Client: This site mixes greasy side chains with charged ones and exposed backbone, so a binder must balance burying surface against stripping water from polar groups. The target is the bacterial RQC P-site tRNA stabilizing factor: MRLDKYLKVSRIIKRRTIANELCDAKHVSVNGKVQRASYDVKEGDVIEIRMGERIIKVQVLNVLEHATKVNANEMYKPL

The starting binder is an antibody Fv, numbered sequentially along each chain: VH: EVKLLESGGGLVQPGGSQKLSCAASGFTFSKYFMSWVRQAPGKGLEWIGEIYPKNGQTNYTPSLKDKFIISRDNAKNTLYLQMSKVRSEDTALYYCARVSLKGFSYWGQGTTLTVSS VL: DIVMTQAAFSNPVTLGTSASISCRSSKSLALNDDLTLLYWYLQKPGQSPQLLIYQASNRLSGVPDRFSSSGSGTDFTLRISRVEAEDVGVYYCAQFLEAPYTFGGGTKLEIK

Structure prediction before any mutation:
Amino acid sequence: MRLDKYLKVSRIIKRRTIANELCDAKHVSVNGKVQRASYDVKEGDVIEIRMGERIIKVQVLNVLEHATKVNANEMYKPL
Amino acid sequence: EVKLLESGGGLVQPGGSQKLSCAASGFTFSKYFMSWVRQAPGKGLEWIGEIYPKNGQTNYTPSLKDKFIISRDNAKNTLYLQMSKVRSEDTALYYCARVSLKGFSYWGQGTTLTVSS
Amino acid sequence: DIVMTQAAFSNPVTLGTSASISCRSSKSLALNDDLTLLYWYLQKPGQSPQLLIYQASNRLSGVPDRFSSSGSGTDFTLRISRVEAEDVGVYYCAQFLEAPYTFGGGTKLEIK
Repeated sequence: MRLDKYLKVSRIIKRRTIANELCDAKHVSVNGKVQRASYDVKEGDVIEIRMGERIIKVQVLNVLEHATKVNANEMYKPL
Repeated sequence: EVKLLESGGGLVQPGGSQKLSCAASGFTFSKYFMSWVRQAPGKGLEWIGEIYPKNGQTNYTPSLKDKFIISRDNAKNTLYLQMSKVRSEDTALYYCARVSLKGFSYWGQGTTLTVSS
Repeated sequence: DIVMTQAAFSNPVTLGTSASISCRSSKSLALNDDLTLLYWYLQKPGQSPQLLIYQASNRLSGVPDRFSSSGSGTDFTLRISRVEAEDVGVYYCAQFLEAPYTFGGGTKLEIK
């Protein structure tokens, strides 16, 4: 799954266009390396997102093509 | 039905070692982070650490990381806590818990470690 | 480390009345605008902790609707309407925003 789609489906980032813009602005890294919106997210990946002053750091637990609000919370774990 | 059962507690001399076990059933154990949490007599809850389901990567409360080793055997659906150089303040009830974004929603009943002076 | 602060005792309550338990964090527990990683547990006498409220406001399935949680940022309140004898125990708040995950010291609910 694309990184921008993963961030939206997991509800870490509410809007896919914002997730895409954060990737394009190089505010998203995976396993310590800045990644493009097209990066293929894998279970176990550590994603770090800079959102102004706030830094969000999570580990990917599941990659679900379609997630409800309830099961989106099972897609990652905060670090 | 999710079930967690801790064992391996008991009486240990100061400076000794002990290995606790947590038997898991009712879920795909290899998919979940697992944690150990302890509770000293009359005290609150203290997170010890966690272990990643696939590669065995661990994370600990910093003050505890030199004393405790968390491991897992996914083939046996078992979580472990190896304790070394135990001291009287390690006397506690030790719980295992399944981790998700819902927090610790499943807990075992705990096993008691008593470190006698 | 995020410090979670609770008073050790609630004000004693009469059965059937409301109780409130406060929790304060040393840092905002918001992951994003929609998600706050604050959790409430009850430990009844002689039992393991049980989850009541996850992500600040969500009641776990099977938890009575007389339990609710409110608050934002760093200040949170668990409210128990129509307190019953079975609600006796120690209530812990906890944060899951960043490791090490931390619990409050616990608040003992007392019945008059």

Consultant: All structures and binding effects here are computed predictions, not measurements. Each trial is compared with the baseline, the best design so far.

Client: Light-chain Y101 lies against target K77, hydrogen-bonding to it and to the target P78 backbone. True or false: Y101F would cost some binding.

Consultant: False; predicted binding improves, and the change joins the baseline. Phenylalanine only brushes target K77, P78 and L79, while the light-chain A30 backbone gains a hydrogen bond to target R54. Losing the hydroxyl may let the binder settle more favorably.

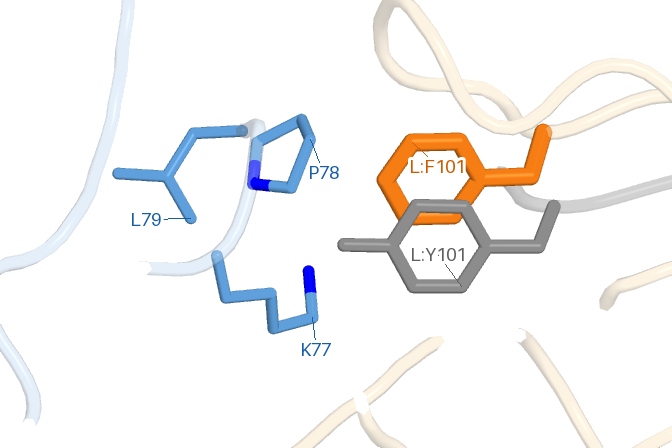
Light-chain Y101F is shown with the old side chain gray, the new one orange, and target K77, P78 and L79 blue. These views use one predicted model apiece and draw its polar contacts as dashes; some don't hold up in repeat predictions, and the text doesn't count them.

Client: Heavy-chain L101 rests on target N73, Y76 and P78; light-chain L97 grazes target R54, P78 and L79. I only have budget for improvements. Does heavy-chain L101M with light-chain L97F qualify?

Consultant: It qualifies; modelled binding goes up, and both are kept. Methionine retains the same partners, phenylalanine adds a faint contact with target I55, and light-chain L31 leaves target Y76. The fit may be closer, but neither change can be credited alone.

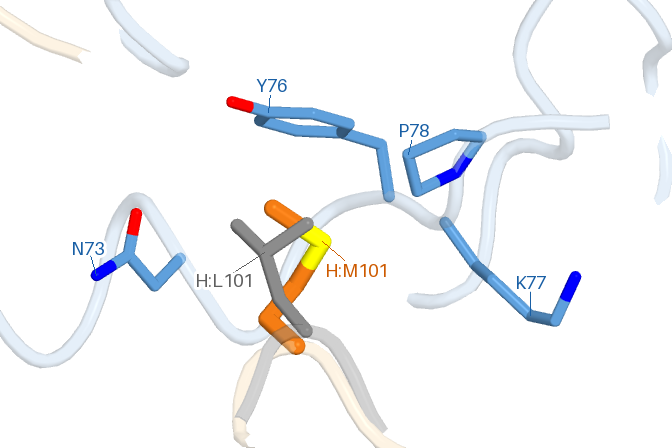
Heavy-chain L101M appears beside target N73, Y76, K77 and P78.

Client: Heavy-chain F104 has no lasting target contact. Is F104V likely to make the binder stickier?

Consultant: No, it is predicted to be far less sticky. Contacts shift elsewhere, with heavy-chain F33 losing target Q59 and heavy-chain M101 losing target Y76. The ring probably supports the binding loops from within.

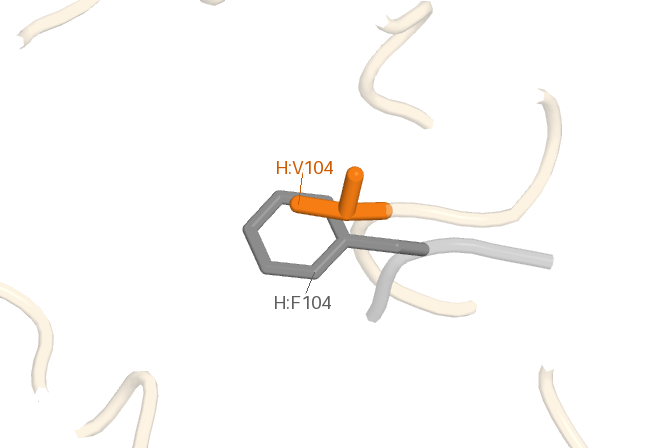
Heavy-chain F104V is shown with no target residue close enough to draw.

Client: Light-chain N32 hydrogen-bonds to the backbone of target R11 and I12. What happens to binding with N32V?

Consultant: It goes down in the prediction. Valine leans on target I12, and salt bridges to target E43 and K14 disappear. Its side chain cannot hydrogen-bond, which likely loosens the loop's hold.

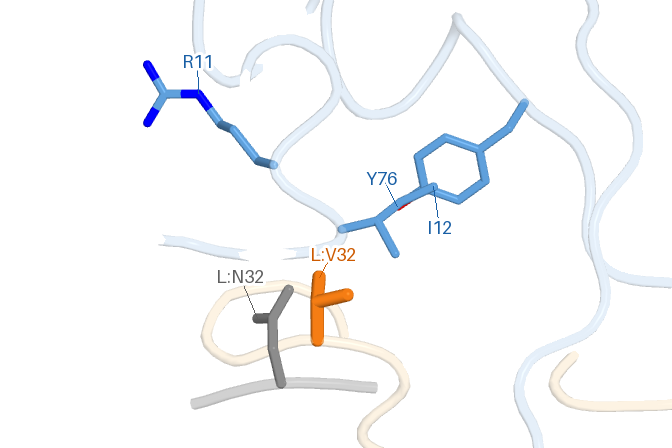
Light-chain N32V sits near target R11, I12 and Y76.

Client: Light-chain E98 just reaches target L79. True or false: E98L would weaken binding.

Consultant: True, the predicted loss is large. The binder adopts a different pose, with leucine against target E21 and L22. Replacing a charge with a greasy group may favor that competing placement.

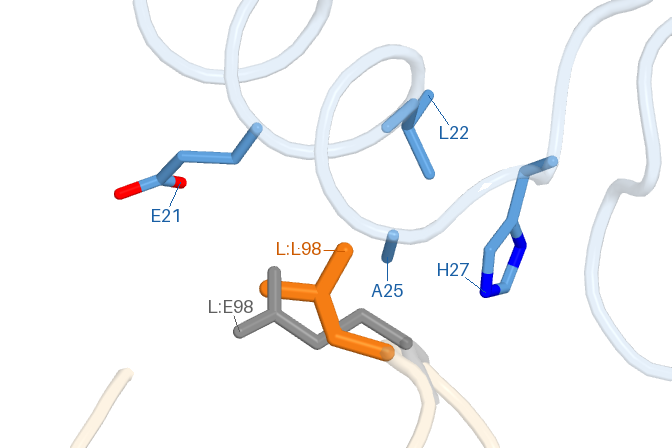
Light-chain E98L appears near target E21 and L22, with the old binder laid onto the new pose.

Client: Heavy-chain Y52 covers target G44 and Q59, and heavy-chain M101 covers target N73, Y76 and P78. Does Y52S with M101I earn a place in my budget?

Consultant: It doesn't; expected binding drops sharply, and no reliable complex emerges. Branched isoleucine may fit poorly where methionine bends, but this trial cannot separate the two changes.

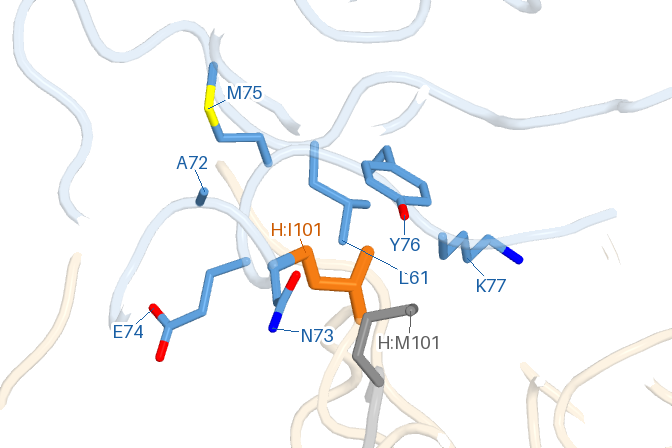
Heavy-chain M101I is drawn among target residues including N73, Y76 and K77.

Client: Would light-chain N32E, replacing the amide bonded to target R11 and I12, make the binder stickier?

Consultant: No, far less sticky by prediction, with no dependable placement. Glutamate is longer, and its charged side chain cannot donate hydrogen bonds, so it probably suits backbone carbonyls badly.

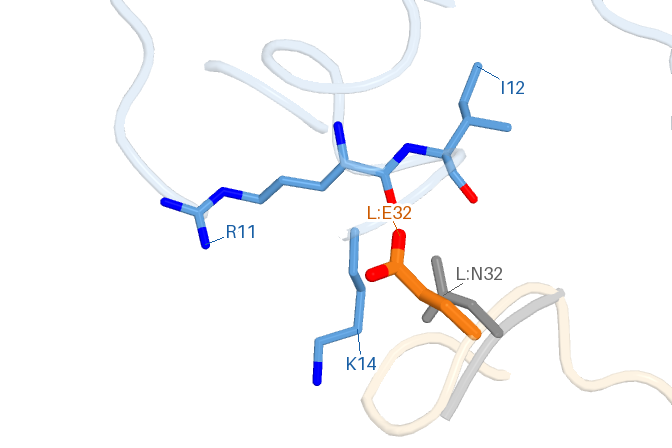
Light-chain N32E is laid onto the earlier design's pose beside target R11, I12 and K14.

Client: Heavy-chain N59 skims target L79, while light-chain N32 holds the target backbone. What happens with heavy-chain N59I plus light-chain N32S?

Consultant: Computed binding falls steeply, and the pose is uncertain. Serine may be too short to replace asparagine's bonds, though either change could be responsible.

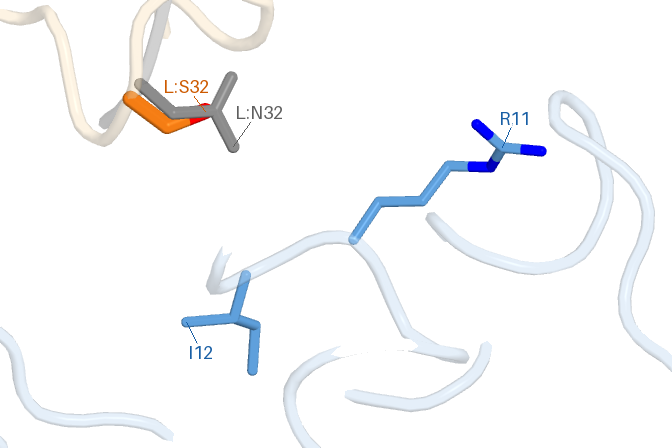
Light-chain N32S is shown with target R11 and I12.

Client: True or false: heavy-chain Y52N, removing the ring over target G44 and Q59, would cost binding.

Consultant: False; predicted binding is about the same, so the baseline stays. Asparagine hydrogen-bonds to target Q59, plausibly offsetting the lost packing.

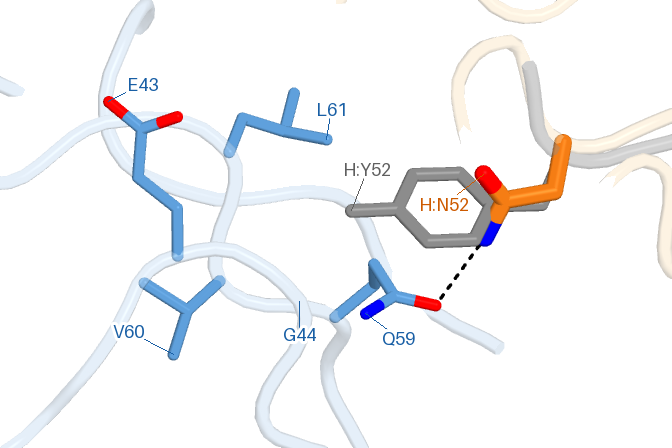
Heavy-chain Y52N appears near target E43, G44 and Q59.

Client: Heavy-chain M101 nestles against target N73, Y76 and P78. Does M101Y qualify as an improvement?

Consultant: It doesn't; modelled binding plunges, leaving no trustworthy pose. A spot that accepts leucine and methionine may lack room for a rigid ring.

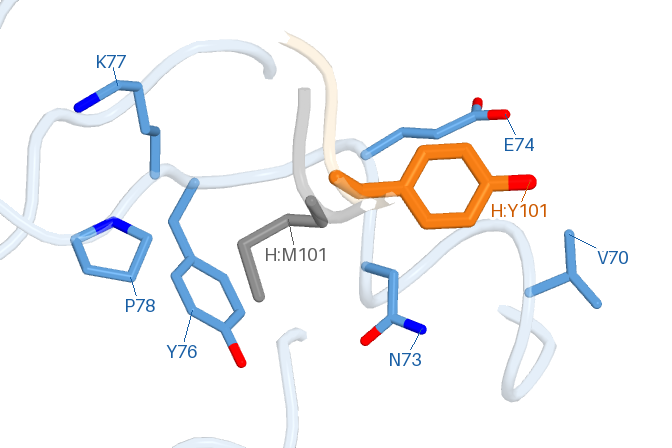
Heavy-chain M101Y is laid onto the earlier design's pose near target N73, Y76 and P78.

Client: Heavy-chain N59 makes only glancing contact with target L79. Is N59F likely to be stickier?

Consultant: No, it is expected to be much less sticky. The ring does settle on target L79, and light-chain L31 regains target Y76, so the contacts don't explain the loss.

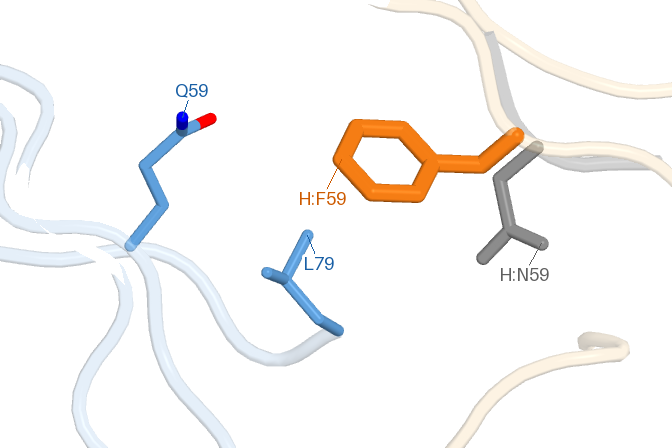
Heavy-chain N59F sits beside target Q59 and L79.

Client: Heavy-chain Y52 meets target G44 and Q59; light-chain F96 presses on target K77 and P78. What happens when Y52G and F96P are combined?

Consultant: Predicted binding goes down. Glycine keeps no stable contact, and proline only grazes target P78. Removing two rings likely sacrifices packing and may reshape the loops, but each change's share is unknown.

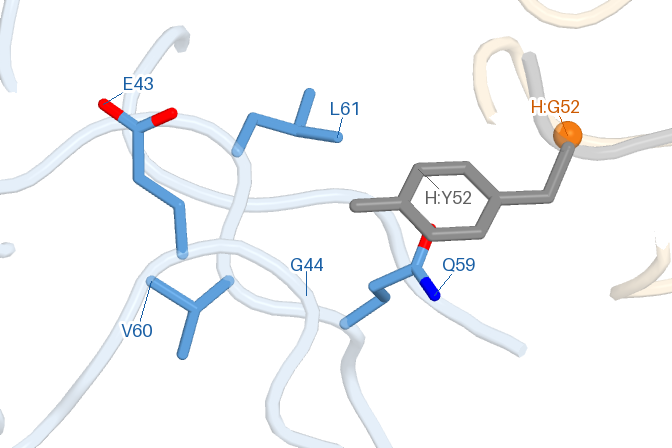
Heavy-chain Y52G is drawn near target E43, G44 and Q59.

Client: Light-chain L37 rests against target P78. True or false: L37K would cost binding.

Consultant: True, a great deal in the prediction, and no convincing complex forms. Burying a charge against proline's nonpolar ring is probably costly.

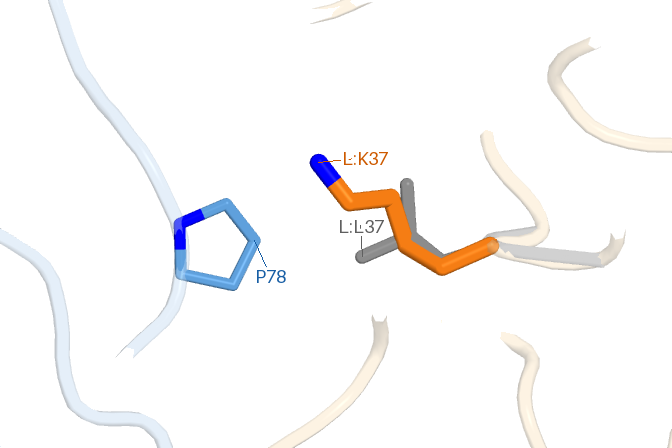
Light-chain L37K is laid onto the earlier design's pose beside target P78.

Client: Light-chain N32M puts a flexible, nonpolar side chain where the amide bonds to target R11 and I12. Does it merit my budget?

Consultant: It doesn't; computed binding goes far down. Methionine contacts target I12 and Y76, but the backbone bonds vanish and heavy-chain M101 loses target Y76. As with valine, packing apparently cannot replace those bonds.

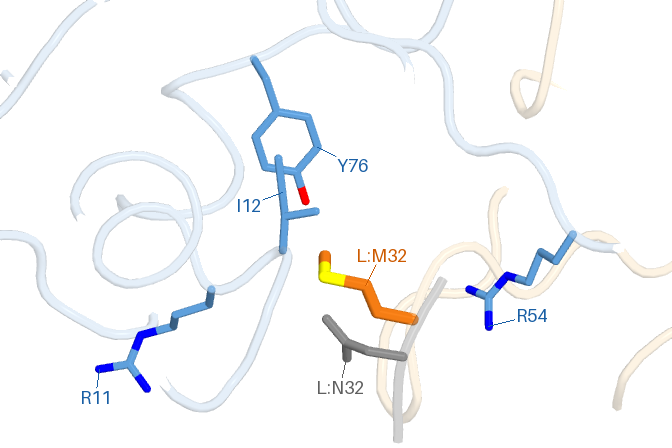
Light-chain N32M appears among target R11, I12, R54 and Y76.

Client: Light-chain L31 lies on target I12 and I56. Is L31F likely to make the binder stickier?

Consultant: Yes, it is predicted to be stickier, and it enters the baseline. The ring spans target I56, V58, Y76 and P78. Covering more of this hydrophobic patch seems to outweigh losing the salt bridges to target E43 and K14.

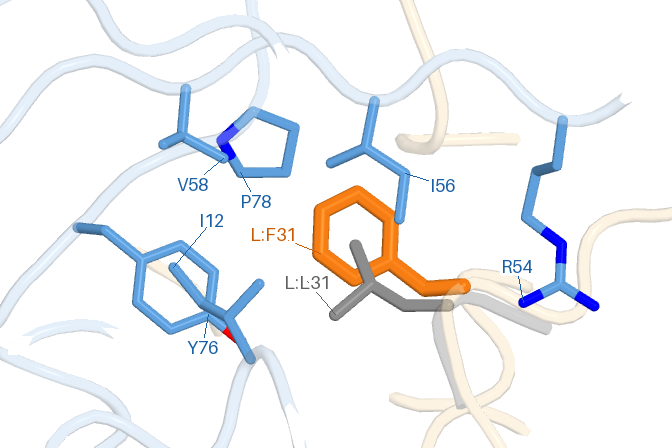
Light-chain L31F is shown with target I56, V58, Y76 and P78.

Client: Heavy-chain V99 touches target K77, and light-chain L37 touches target P78. What happens with V99Q and L37Q together?

Consultant: Expected binding drops heavily, with no reliable pose. Both changes make a nonpolar contact polar, which may be the cause, though neither is tested alone.

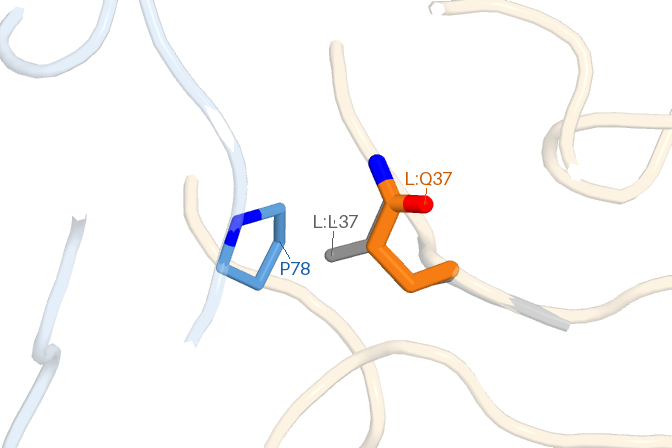
Light-chain L37Q is laid onto the earlier design's pose next to target P78.

Client: Light-chain L35 scarcely meets target Y76. True or false: L35R would lose binding.

Consultant: True, modelled binding declines. Yet arginine hydrogen-bonds to target N73, Y76 and the backbone of target S10 and R11, and lies against that tyrosine. The contacts alone don't explain this; perhaps they fail to repay the cost of dehydrating the charge.

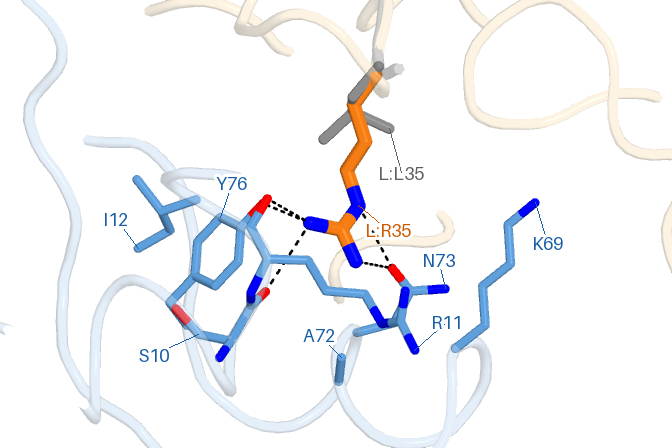
Light-chain L35R sits among target S10, R11, N73 and Y76.

Client: Light-chain F101 now rests on target L79. Does reverting it with F101Y qualify for my budget?

Consultant: It doesn't; predicted binding goes down. The hydrogen bonds to target K77 and the target P78 backbone return, but light-chain F97 loses its packing on target R54. Satisfying the hydroxyl may compromise the neighboring fit.

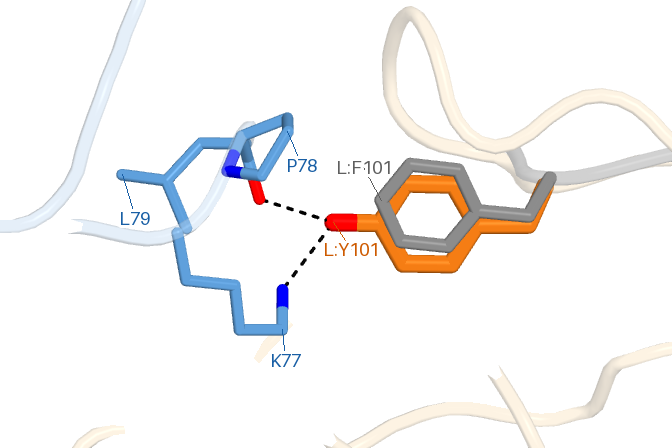
Light-chain F101Y appears beside target K77, P78 and L79.

Client: Which design comes out best overall?

Consultant: The one carrying heavy-chain L101M and light-chain L31F, L97F and Y101F. It has a confidently modelled interface and is predicted to bind far better than the start: VH: EVKLLESGGGLVQPGGSQKLSCAASGFTFSKYFMSWVRQAPGKGLEWIGEIYPKNGQTNYTPSLKDKFIISRDNAKNTLYLQMSKVRSEDTALYYCARVSMKGFSYWGQGTTLTVSS VL: DIVMTQAAFSNPVTLGTSASISCRSSKSLAFNDDLTLLYWYLQKPGQSPQLLIYQASNRLSGVPDRFSSSGSGTDFTLRISRVEAEDVGVYYCAQFFEAPFTFGGGTKLEIK

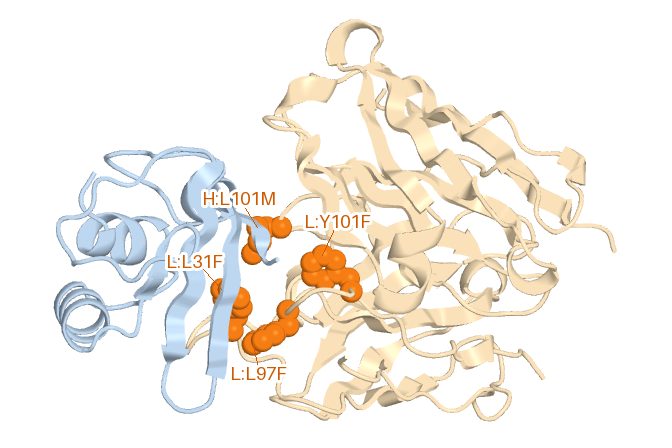
The whole final complex shows the target in pale blue and the binder in pale orange, with side chains that differ from the start as orange spheres.

Client: So what does this target want from a binder?

Consultant: The predictions favor nonpolar cover over target I56, V58 and the stretch from Y76 to L79. That means phenylalanines at light-chain 31, 96 and 101 and heavy-chain 33, with leucine at light-chain 37. Flexible heavy-chain M101 and aromatic light-chain F97 are favored as a pair.

The favored polar contacts are specific. Keep the light-chain N32 amide on the backbone of target R11 and I12. Target K77 retains a salt bridge with heavy-chain E50, with heavy-chain V99 packed alongside. Heavy-chain 52 accepts tyrosine or asparagine.

The predictions argue against a positive charge at light-chain 35 or 37, a ring at heavy-chain 59 or 101, and trading away heavy-chain F104 or light-chain E98 just because they make little target contact. Extra hydrogen bonds alone do not ensure better predicted binding here.